Biochemist: What surface of the target does this antibody Fv cover?

Structural biologist: It covers a largely nonpolar helix and the following loop, rich in aromatic and charged residues, on a LAGLIDADG endonuclease from Bacillaceae. All structures and binding effects here are computed, and none has been tested experimentally.

Biochemist: The target sequence, possibly a single domain, is: MITIERVSKVLNHFNIAFTENAVIGLLATWILEKSPRIENGYYSRNTKYGYSVNVDSLMNFLLNRGFTEKEIKEIISA

The starting Fv is: VH: QVQLVQSGAEVKKPGSSVKVSCEASGVTSNGNVISWVRQAPGQGLEWMGGILQFFRFANYAQKFQGRVTITADGLTSTVYMELSRLRSEDTAVYFCARPTDGDESIAFGFDIWGQGTMVTVSA VL: DIQMTQSPSSLSASVGDRVTITCRASQSVYIWFNWYQQKPGKAPSLLIFSASDLASGVPSRFSGSGSGTDFTLTISSLQPEDFATYYCQQDYQSPATFGQGTKVEIK

A model of the two together, with the target as the first chain:
């Protein structure tokens, strides 16, 4: 899983989207998928930071826009 | 206060298309997402798709892929849903709806709904 | 698609009764689960989001519980204005899917 903040930086690198709010919109439309976060043995209920982004959904989104797996992995790992 | 106002009811023939508008009025939310949900008479609710309005990224339920197009006007707060190749089963009330994003929190429940647009498909 | 199954399909109850509606998801939706109320001729209105959080302006007699696959909406003391159909909905995965609805009738 990957944080909303980190996703915004990745998408900025690829000139797709530049803000965390844009990443949240991608999640709210299910273009990107949510991942649960666990705090003290329970799913986080923090409405702002209570979830992360599914890394595979980010990979698929970028692959569908014509980037290579190698390019994407290099930026996600940086 | 944010309100979503939809275009009026439509009667269409099978094989035609319908385009329903959804316009935000009042205080504009800092969220940019509009979803479309329909409800056939006496039936439950069915999500059709949604758009990240500012970037015009759209996602559609697979059932409607190829028949539905959701678009946004960059100059106004208006989103459109167009459904093509209409058939009698498409008779429904069509709602636009928005997840809340009005405060420091982000929730994905649809808290603001348009009034609904009845689309009747009959010969 | 994630199937959402509500129980019961309908119920009748008296003012003041405790009412419980359940919803089961065909796979885990974690806490990404909502409840809506819909009155005839109107759009749905959000009651509960994130499984148990009350939407703004919703009376405290409404509460939600559960996570994963099994969720419950409770009305602690039914009021005449609570006559409506109630829908559960998952917002974890596309397509967002709704339960078939539970019609609550006031005796």
């Amino acid at each position: 899983m990957i944080t909303i903040e980190r996703v915004s930086k990745v998408l900025n690198h690829f000139n797709i989207a530049f803000t965390e709010n844009a990443v949240i919109g991608l999640l709210a439309t299910w273009i990107l998928e949510k991942s649960p976060r666990i705090e003290n043995g329970y799913y986080s209920r923090n409405t702002k930071y209570g979830y992360s982004v599914n890394v595979d959904s980010l990979m698929n989104f970028l692959l569908n826009r014509g980037f290579t797996e190698k390019e994407i992995k290099e930026i996600i790992s940086a | 206060q944010v309100q979503l106002v939809q275009s009026g009811a439509e009667v269409k023939k099978p094989g035609s298309s319908v385009k329903v508008s959804c316009e935000a009025s009042g205080v504009t939310s800092n969220g940019n997402v509009i979803s479309w949900v329909r409800q056939a008479p006496g039936q439950g609710l069915e999500w059709m798709g949604g758009i990240l309005q500012f970037f015009r990224f759209a996602n559609y339920a697979q059932k409607f892929q190829g028949r539905v197009t959701i678009t946004a006007d960059g100059l106004t707060s208006t989103v459109y849903m167009e459904l093509s190749r209409l058939r009698s089963e498409d008779t429904a009330v069509y709602f636009c709806a928005r997840p809340t994003d009005g405060d420091e929190s982000i929730a994905f429940g649809f808290d603001i709904w348009g009034q609904g647009t009845m689309v009747t498909v009959s010969a | 698609d994630i199937q959402m199954t509500q129980s019961p399909s309908s119920l009748s109850a008296s003012v003041g009764d405790r009412v419980t509606i359940t919803c089961r998801a065909s796979q885990s939706v974690y806490i990404w689960f909502n409840w809506y109320q819909q009155k005839p001729g109107k759009a749905p209105s959000l009651l509960i989001f994130s499984a148990s959080d009350l939407a703004s302006g919703v009376p405290s007699r409404f509460s939600g519980s559960g996570s994963g696959t099994d969720f419950t909406l409770t009305i602690s003391s039914l009021q005449p204005e609570d006559f409506a159909t109630y829908y559960c909905q998952q917002d974890y995965q596309s397509p967002a899917t709704f339960g078939q609805g539970t019609k609550v009738e006031i005796k």

Structural biologist: Numbering is sequential along each chain, without an antibody scheme. Let's label antibody residues heavy or light; unlabelled residues are the target's.

Biochemist: Round 1 is heavy N59D + heavy D101E. Assess whether the pair damages binding.

Structural biologist: Heavy N59, in CDR-H2, hydrogen-bonds to the T29 backbone and touches I31; heavy D101, in CDR-H3, has no lasting contact. Predicted binding suffers, so the starting design remains the running best. The aspartate only grazes T29 and W30, and the glutamate finds no partner. Losing the amide's hydrogen-bond donor is the likelier cause.

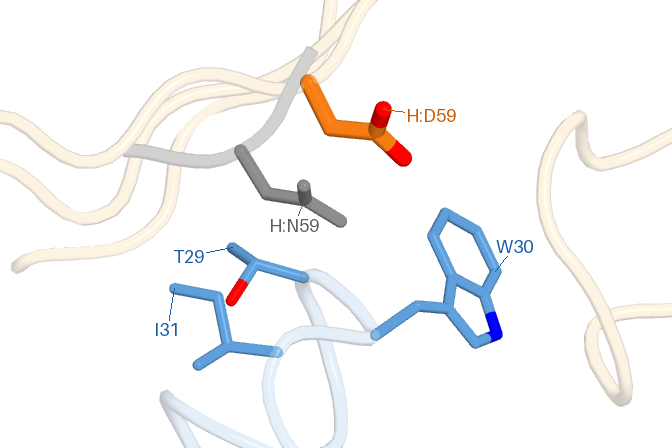
Heavy N59D near T29, W30 and I31, with the old side chain gray, the new one orange and target residues blue. Here and below, any dashes link polar atoms that lie close in one sampled model; some don't hold up in repeat predictions, and the text doesn't count them.

Biochemist: What's light I31V likely to do to binding in round 2?

Structural biologist: This CDR-L1 isoleucine rests against Y43. Shortening it likely does nothing, and it isn't carried forward. Valine still reaches Y43, so the extra carbon seems dispensable.

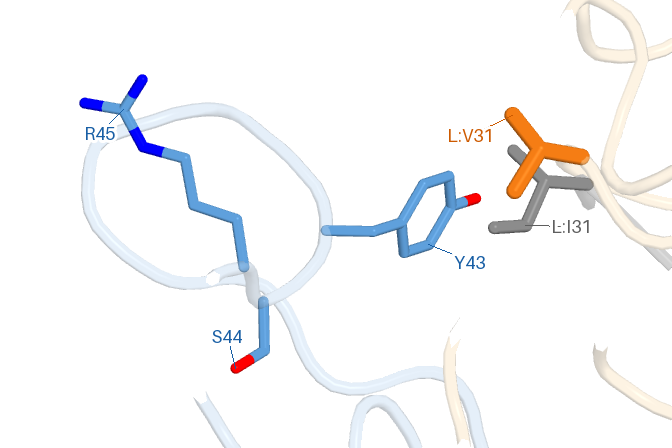
Light I31V near Y43, S44 and R45.

Biochemist: How does round 3, light W32D, fare against the running best?

Structural biologist: The CDR-L1 tryptophan lies against K34, P36 and Y51. The variant fares better in the predictions and becomes the running best. Aspartate keeps only the K34 contact but makes it a salt bridge, while heavy D103 and heavy I106 gain backbone hydrogen bonds to K48 and K34, respectively. A complementary charge apparently suits this lysine better than a large ring.

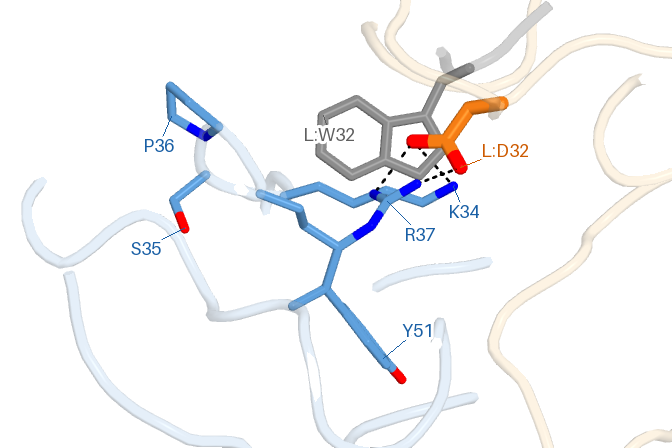
Light W32D near K34, P36, R37 and Y51.

Biochemist: Does light Y92E damage binding in round 4?

Structural biologist: This CDR-L3 tyrosine leans on K34. Predicted binding is stable, and tyrosine stays. Glutamate merely brushes W30 and K34, and the newly gained backbone bonds disappear. Another acid near K34 seems to add little without a salt bridge.

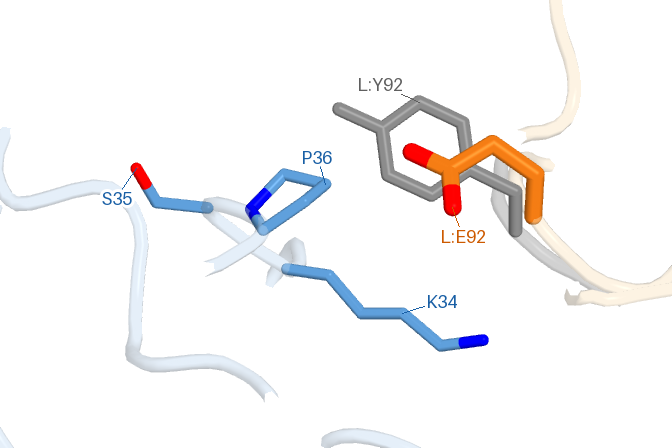
Light Y92E near K34, S35 and P36.

Biochemist: What should we expect from heavy V33H in round 5?

Structural biologist: The CDR-H1 valine sits against G25, A28 and T29 on the helix. Expect much weaker binding, so valine stays. Histidine loses T29, and CDR-H3 contacts rearrange. A bigger, polar ring probably fits this close-packed spot poorly.

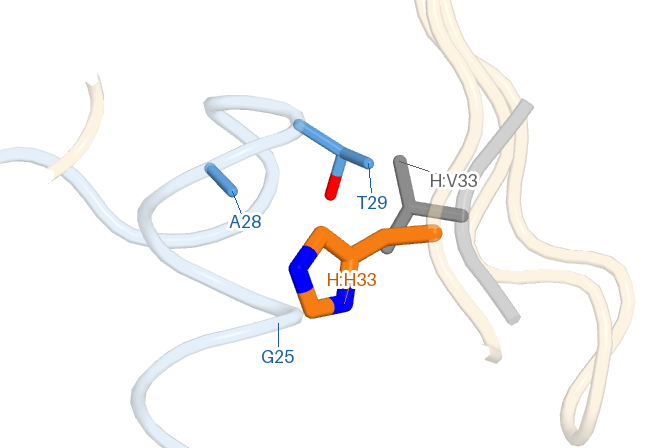
Heavy V33H near G25, A28 and T29.

Biochemist: Briefly, how does round 6, heavy F57W + light I31V, compare?

Structural biologist: Heavy F57, in CDR-H2, contacts I16, L26, I31, F61 and R65; light I31 now just skims S44 and R45. The pair fares about equally in the models and isn't kept. Tryptophan retains every partner except target I31, and valine meets Y43 and R45, plausibly an even trade.

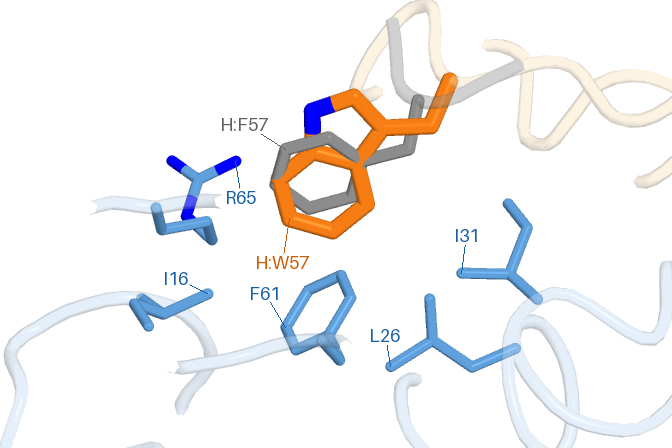
Heavy F57W near I16, L26, I31, F61 and R65.

Biochemist: For round 7, assess whether heavy D103A + light S28F harms binding.

Structural biologist: Heavy D103, in CDR-H3, has its backbone bond to K48; light S28, in CDR-L1, grazes Y43. Predicted binding holds steady, and neither substitution is adopted. Neither new residue makes a lasting contact, suggesting the K48 bond matters little.

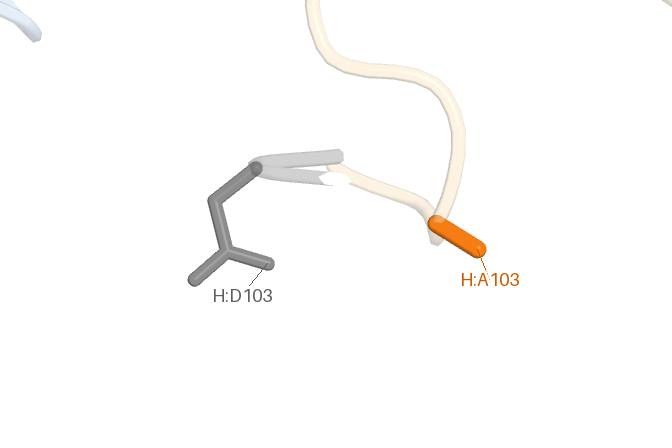
Heavy D103A, with the old binder laid onto the new pose and no target residue close enough to draw.

Biochemist: What's light Y92K likely to do in round 8?

Structural biologist: Again the tyrosine starts against K34. Likely nothing changes for binding, so it stays. Lysine hardly reaches W30; light D91 loses its backbone bond to K34, while heavy F110 picks up W30. Neither charge appears favored here.

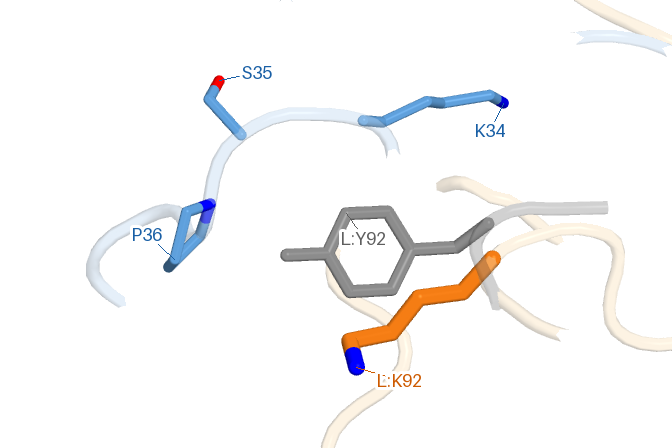
Light Y92K near K34, S35 and P36.

Biochemist: How does heavy F57M + light S94G fare in round 9?

Structural biologist: Heavy F57 covers the patch around L26 and F61, and light S94, in CDR-L3, touches W30. The pair is predicted to fare better and becomes the running best. Methionine contacts F18 instead, and glycine makes a backbone hydrogen bond to E33. Added flexibility may help the loops settle, but neither substitution can take the credit alone.

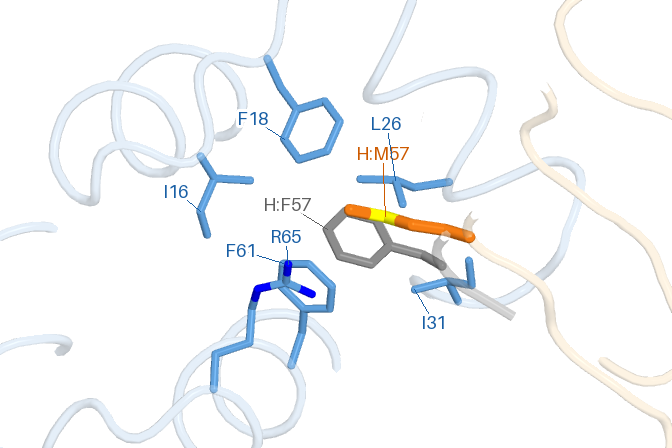
Heavy F57M near I16, F18, L26 and F61.

Biochemist: Round 10 is heavy I106L + light A96F. Does binding suffer?

Structural biologist: Heavy I106, in CDR-H3, touches I24 and Y43; light A96, in CDR-L3, touches W30. Modelled binding is stable, and the running best stands. Leucine keeps only I24, while phenylalanine reaches A28 as well as W30. Lost hydrogen bonds to T29 and E33 may offset the added packing.

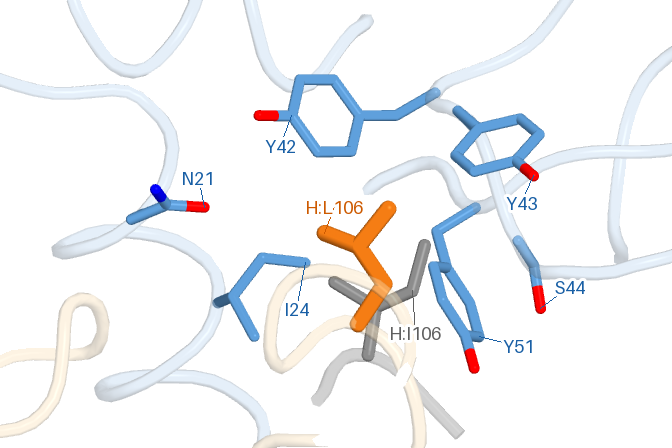
Heavy I106L near I24, Y42, Y43 and Y51.

Biochemist: What's the likely effect of round 11, heavy V33I + light Y92M?

Structural biologist: The valine meets G25, A28 and T29, and the tyrosine meets K34 and S35. Binding is expected to stay level, so neither is replaced. Isoleucine retains only G25, and methionine only K34. The helix seems to tolerate a slightly larger aliphatic group better than histidine.

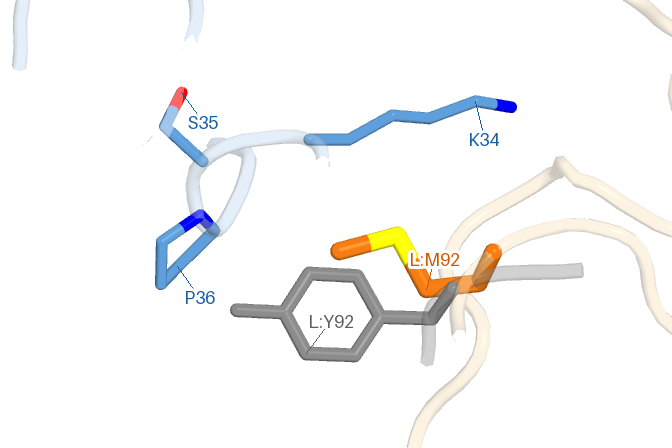
Light Y92M near K34, S35 and P36.

Biochemist: Could you describe how heavy L52Q + heavy F108I fares in round 12?

Structural biologist: Heavy L52, in CDR-H2, lies on G25 and L26; heavy F108, in CDR-H3, spans I24, L27, A28, K34 and Y51. The variant fares worse in the predictions and is dropped. Glutamine keeps just G25, and isoleucine scarcely reaches K34. Lost hydrophobic packing is the probable cause, though the two effects can't be separated.

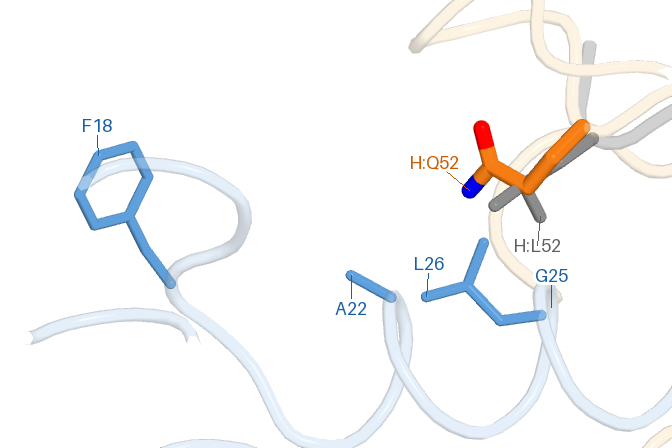
Heavy L52Q near F18, A22, G25 and L26.

Biochemist: Assess whether light S50R weakens binding in round 13.

Structural biologist: This CDR-L2 serine has only glancing contact with R37 and Y51. Predicted binding is unchanged, and serine stays. Arginine finds no steady partner, perhaps pointing into solvent.

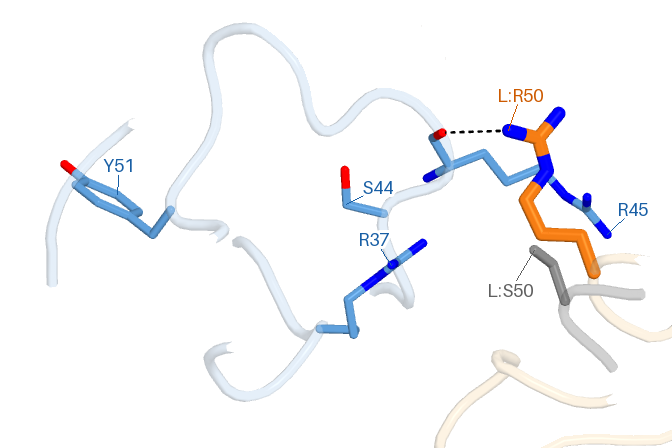
Light S50R near R37, S44, R45 and Y51.

Biochemist: What might heavy F55W + light Q93L do in round 14?

Structural biologist: Heavy F55, in CDR-H2, rests on F18 and A22; light Q93, in CDR-L3, brushes W30 and E33. No real change in binding is predicted, and neither is carried forward. Tryptophan adds A17, while leucine remains as loosely engaged as glutamine. Extra bulk at this edge seems to offer little.

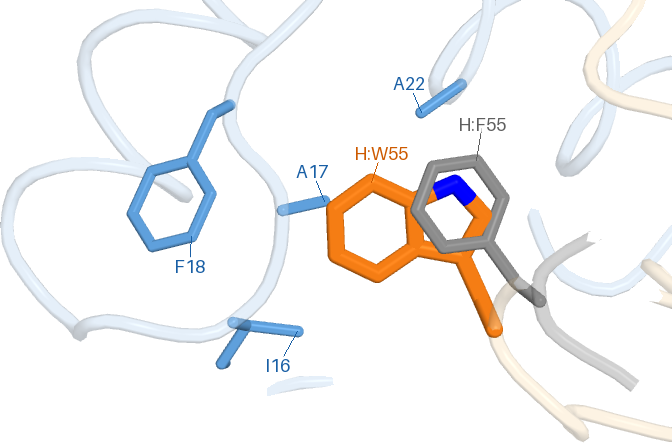
Heavy F55W near I16, A17, F18 and A22.

Biochemist: How does round 15, heavy G50L, compare with the running best?

Structural biologist: This CDR-H2 glycine sits just within reach of T29. The variant is predicted to fare worse and is set aside. Leucine contacts T29 and W30, but the antibody shifts: heavy V33 loses G25 and A28, and heavy N59 loses a bond to the W30 backbone. The large side chain probably acts as a wedge.

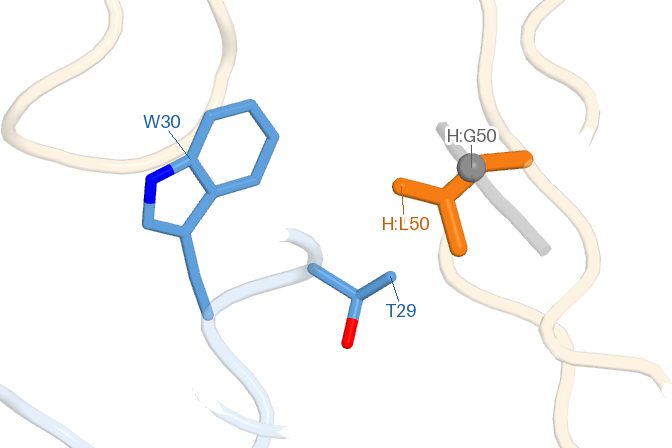
Heavy G50L near T29 and W30.

Biochemist: Does light I31Y + light Q93N damage binding in round 16?

Structural biologist: Light I31 now touches R37, and light Q93 skims W30 and E33. Computed binding is stable, leaving the running best in place. Tyrosine meets R45 instead, and asparagine hydrogen-bonds to E33. The contacts don't explain why that bond brings no gain.

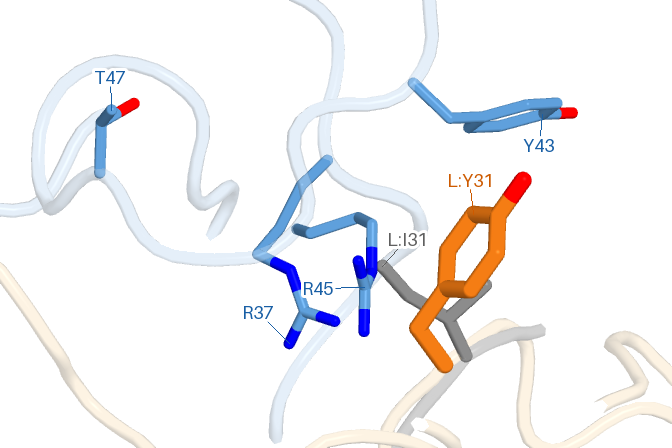
Light I31Y near R37, Y43, R45 and T47.

Biochemist: What's heavy G50S + light D32E likely to do in round 17?

Structural biologist: The glycine grazes T29, while the aspartate now forms salt bridges with K34 and R37. The pair likely enhances binding and becomes the running best. Serine settles against T29, glutamate keeps both bridges, heavy F110 gains W30, and light S50 hydrogen-bonds to R37. Serine may fill a space too small for leucine, or glutamate may reach its partners more comfortably; their shares are unknown.

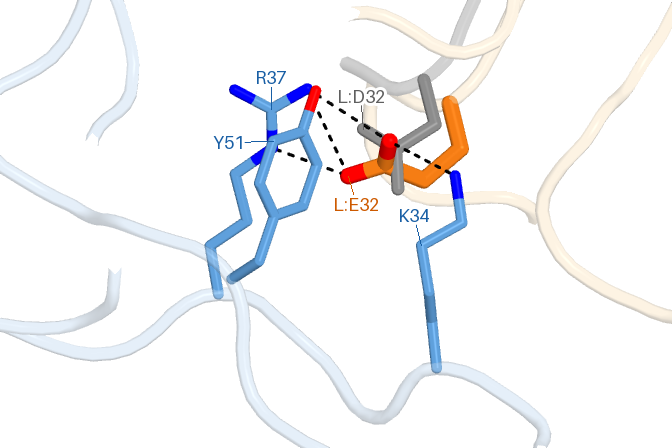
Light D32E near K34, R37 and Y51.

Biochemist: How does heavy N59L + light Y92L fare in round 18?

Structural biologist: Heavy N59 bonds to the backbones of T29 and W30 and touches I31; light Y92 contacts K34 and S35. Predicted binding is worse, so both stay. Heavy L59 touches W30 and I31 without those bonds, and light L92 moves to P36. Since other replacements of light Y92 are tolerated, I suspect the missing amide, although heavy N59 is never changed alone.

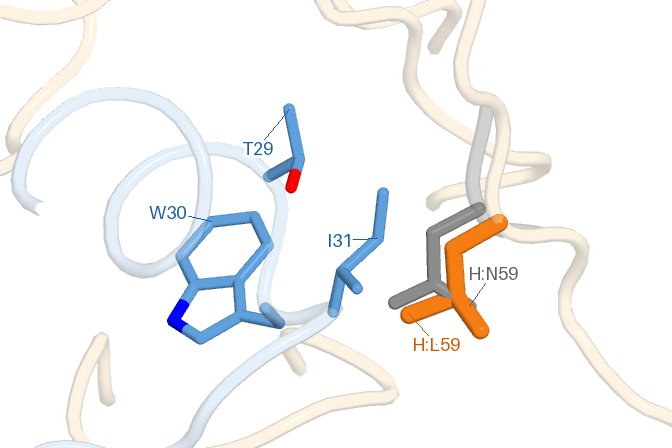
Heavy N59L near T29, W30 and I31.

Biochemist: Which design is best overall?

Structural biologist: The one from round 17, carrying heavy G50S + heavy F57M + light W32E + light S94G. It is predicted to bind far better than the start, with a confidently modelled interface.

Its sequence is: VH: QVQLVQSGAEVKKPGSSVKVSCEASGVTSNGNVISWVRQAPGQGLEWMGSILQFFRMANYAQKFQGRVTITADGLTSTVYMELSRLRSEDTAVYFCARPTDGDESIAFGFDIWGQGTMVTVSA VL: DIQMTQSPSSLSASVGDRVTITCRASQSVYIEFNWYQQKPGKAPSLLIFSASDLASGVPSRFSGSGSGTDFTLTISSLQPEDFATYYCQQDYQGPATFGQGTKVEIK

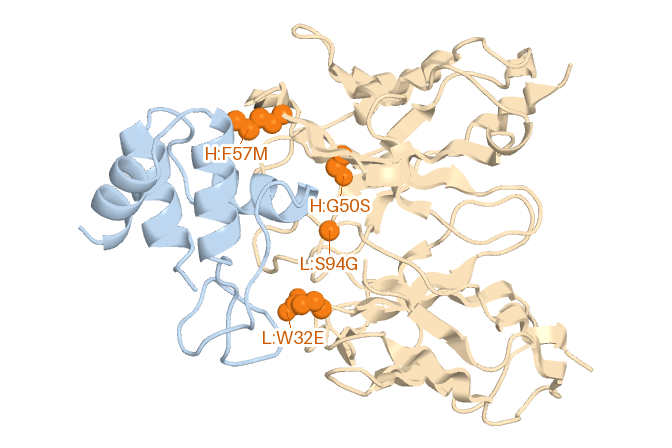
The whole final complex, with the target pale blue, the binder pale orange and side chains that differ from the start as orange spheres.

Biochemist: So what does this target want from a binder?

Structural biologist: The predictions favor snug, nonpolar packing on the helix: a compact aliphatic residue at heavy 33, leucine at heavy 52 and an aromatic ring at heavy 108. They also favor asparagine at heavy 59, bonding to the T29 and W30 backbone, while heavy W47, heavy F110 and light A96 surround W30.

On the loop, they favor an acid at light 32 facing K34 and R37, with light D91 also pairing with K34. Replacing the tryptophan there with aspartate is the only gain traced to a single substitution. Methionine at heavy 57 with glycine at light 94 is favored as a pair, as is serine at heavy 50 with glutamate at light 32.

The models argue against histidine at heavy 33, bulk at heavy 50, giving up the packing of heavy 52 and heavy 108 together, and probably removing the heavy 59 amide. Light 31, light 92 and light 93 accept varied side chains without predicted benefit, and larger rings at heavy 55 or heavy 57 show no advantage in the pairs tried. Fit and well-placed charge appear to matter more than added contact.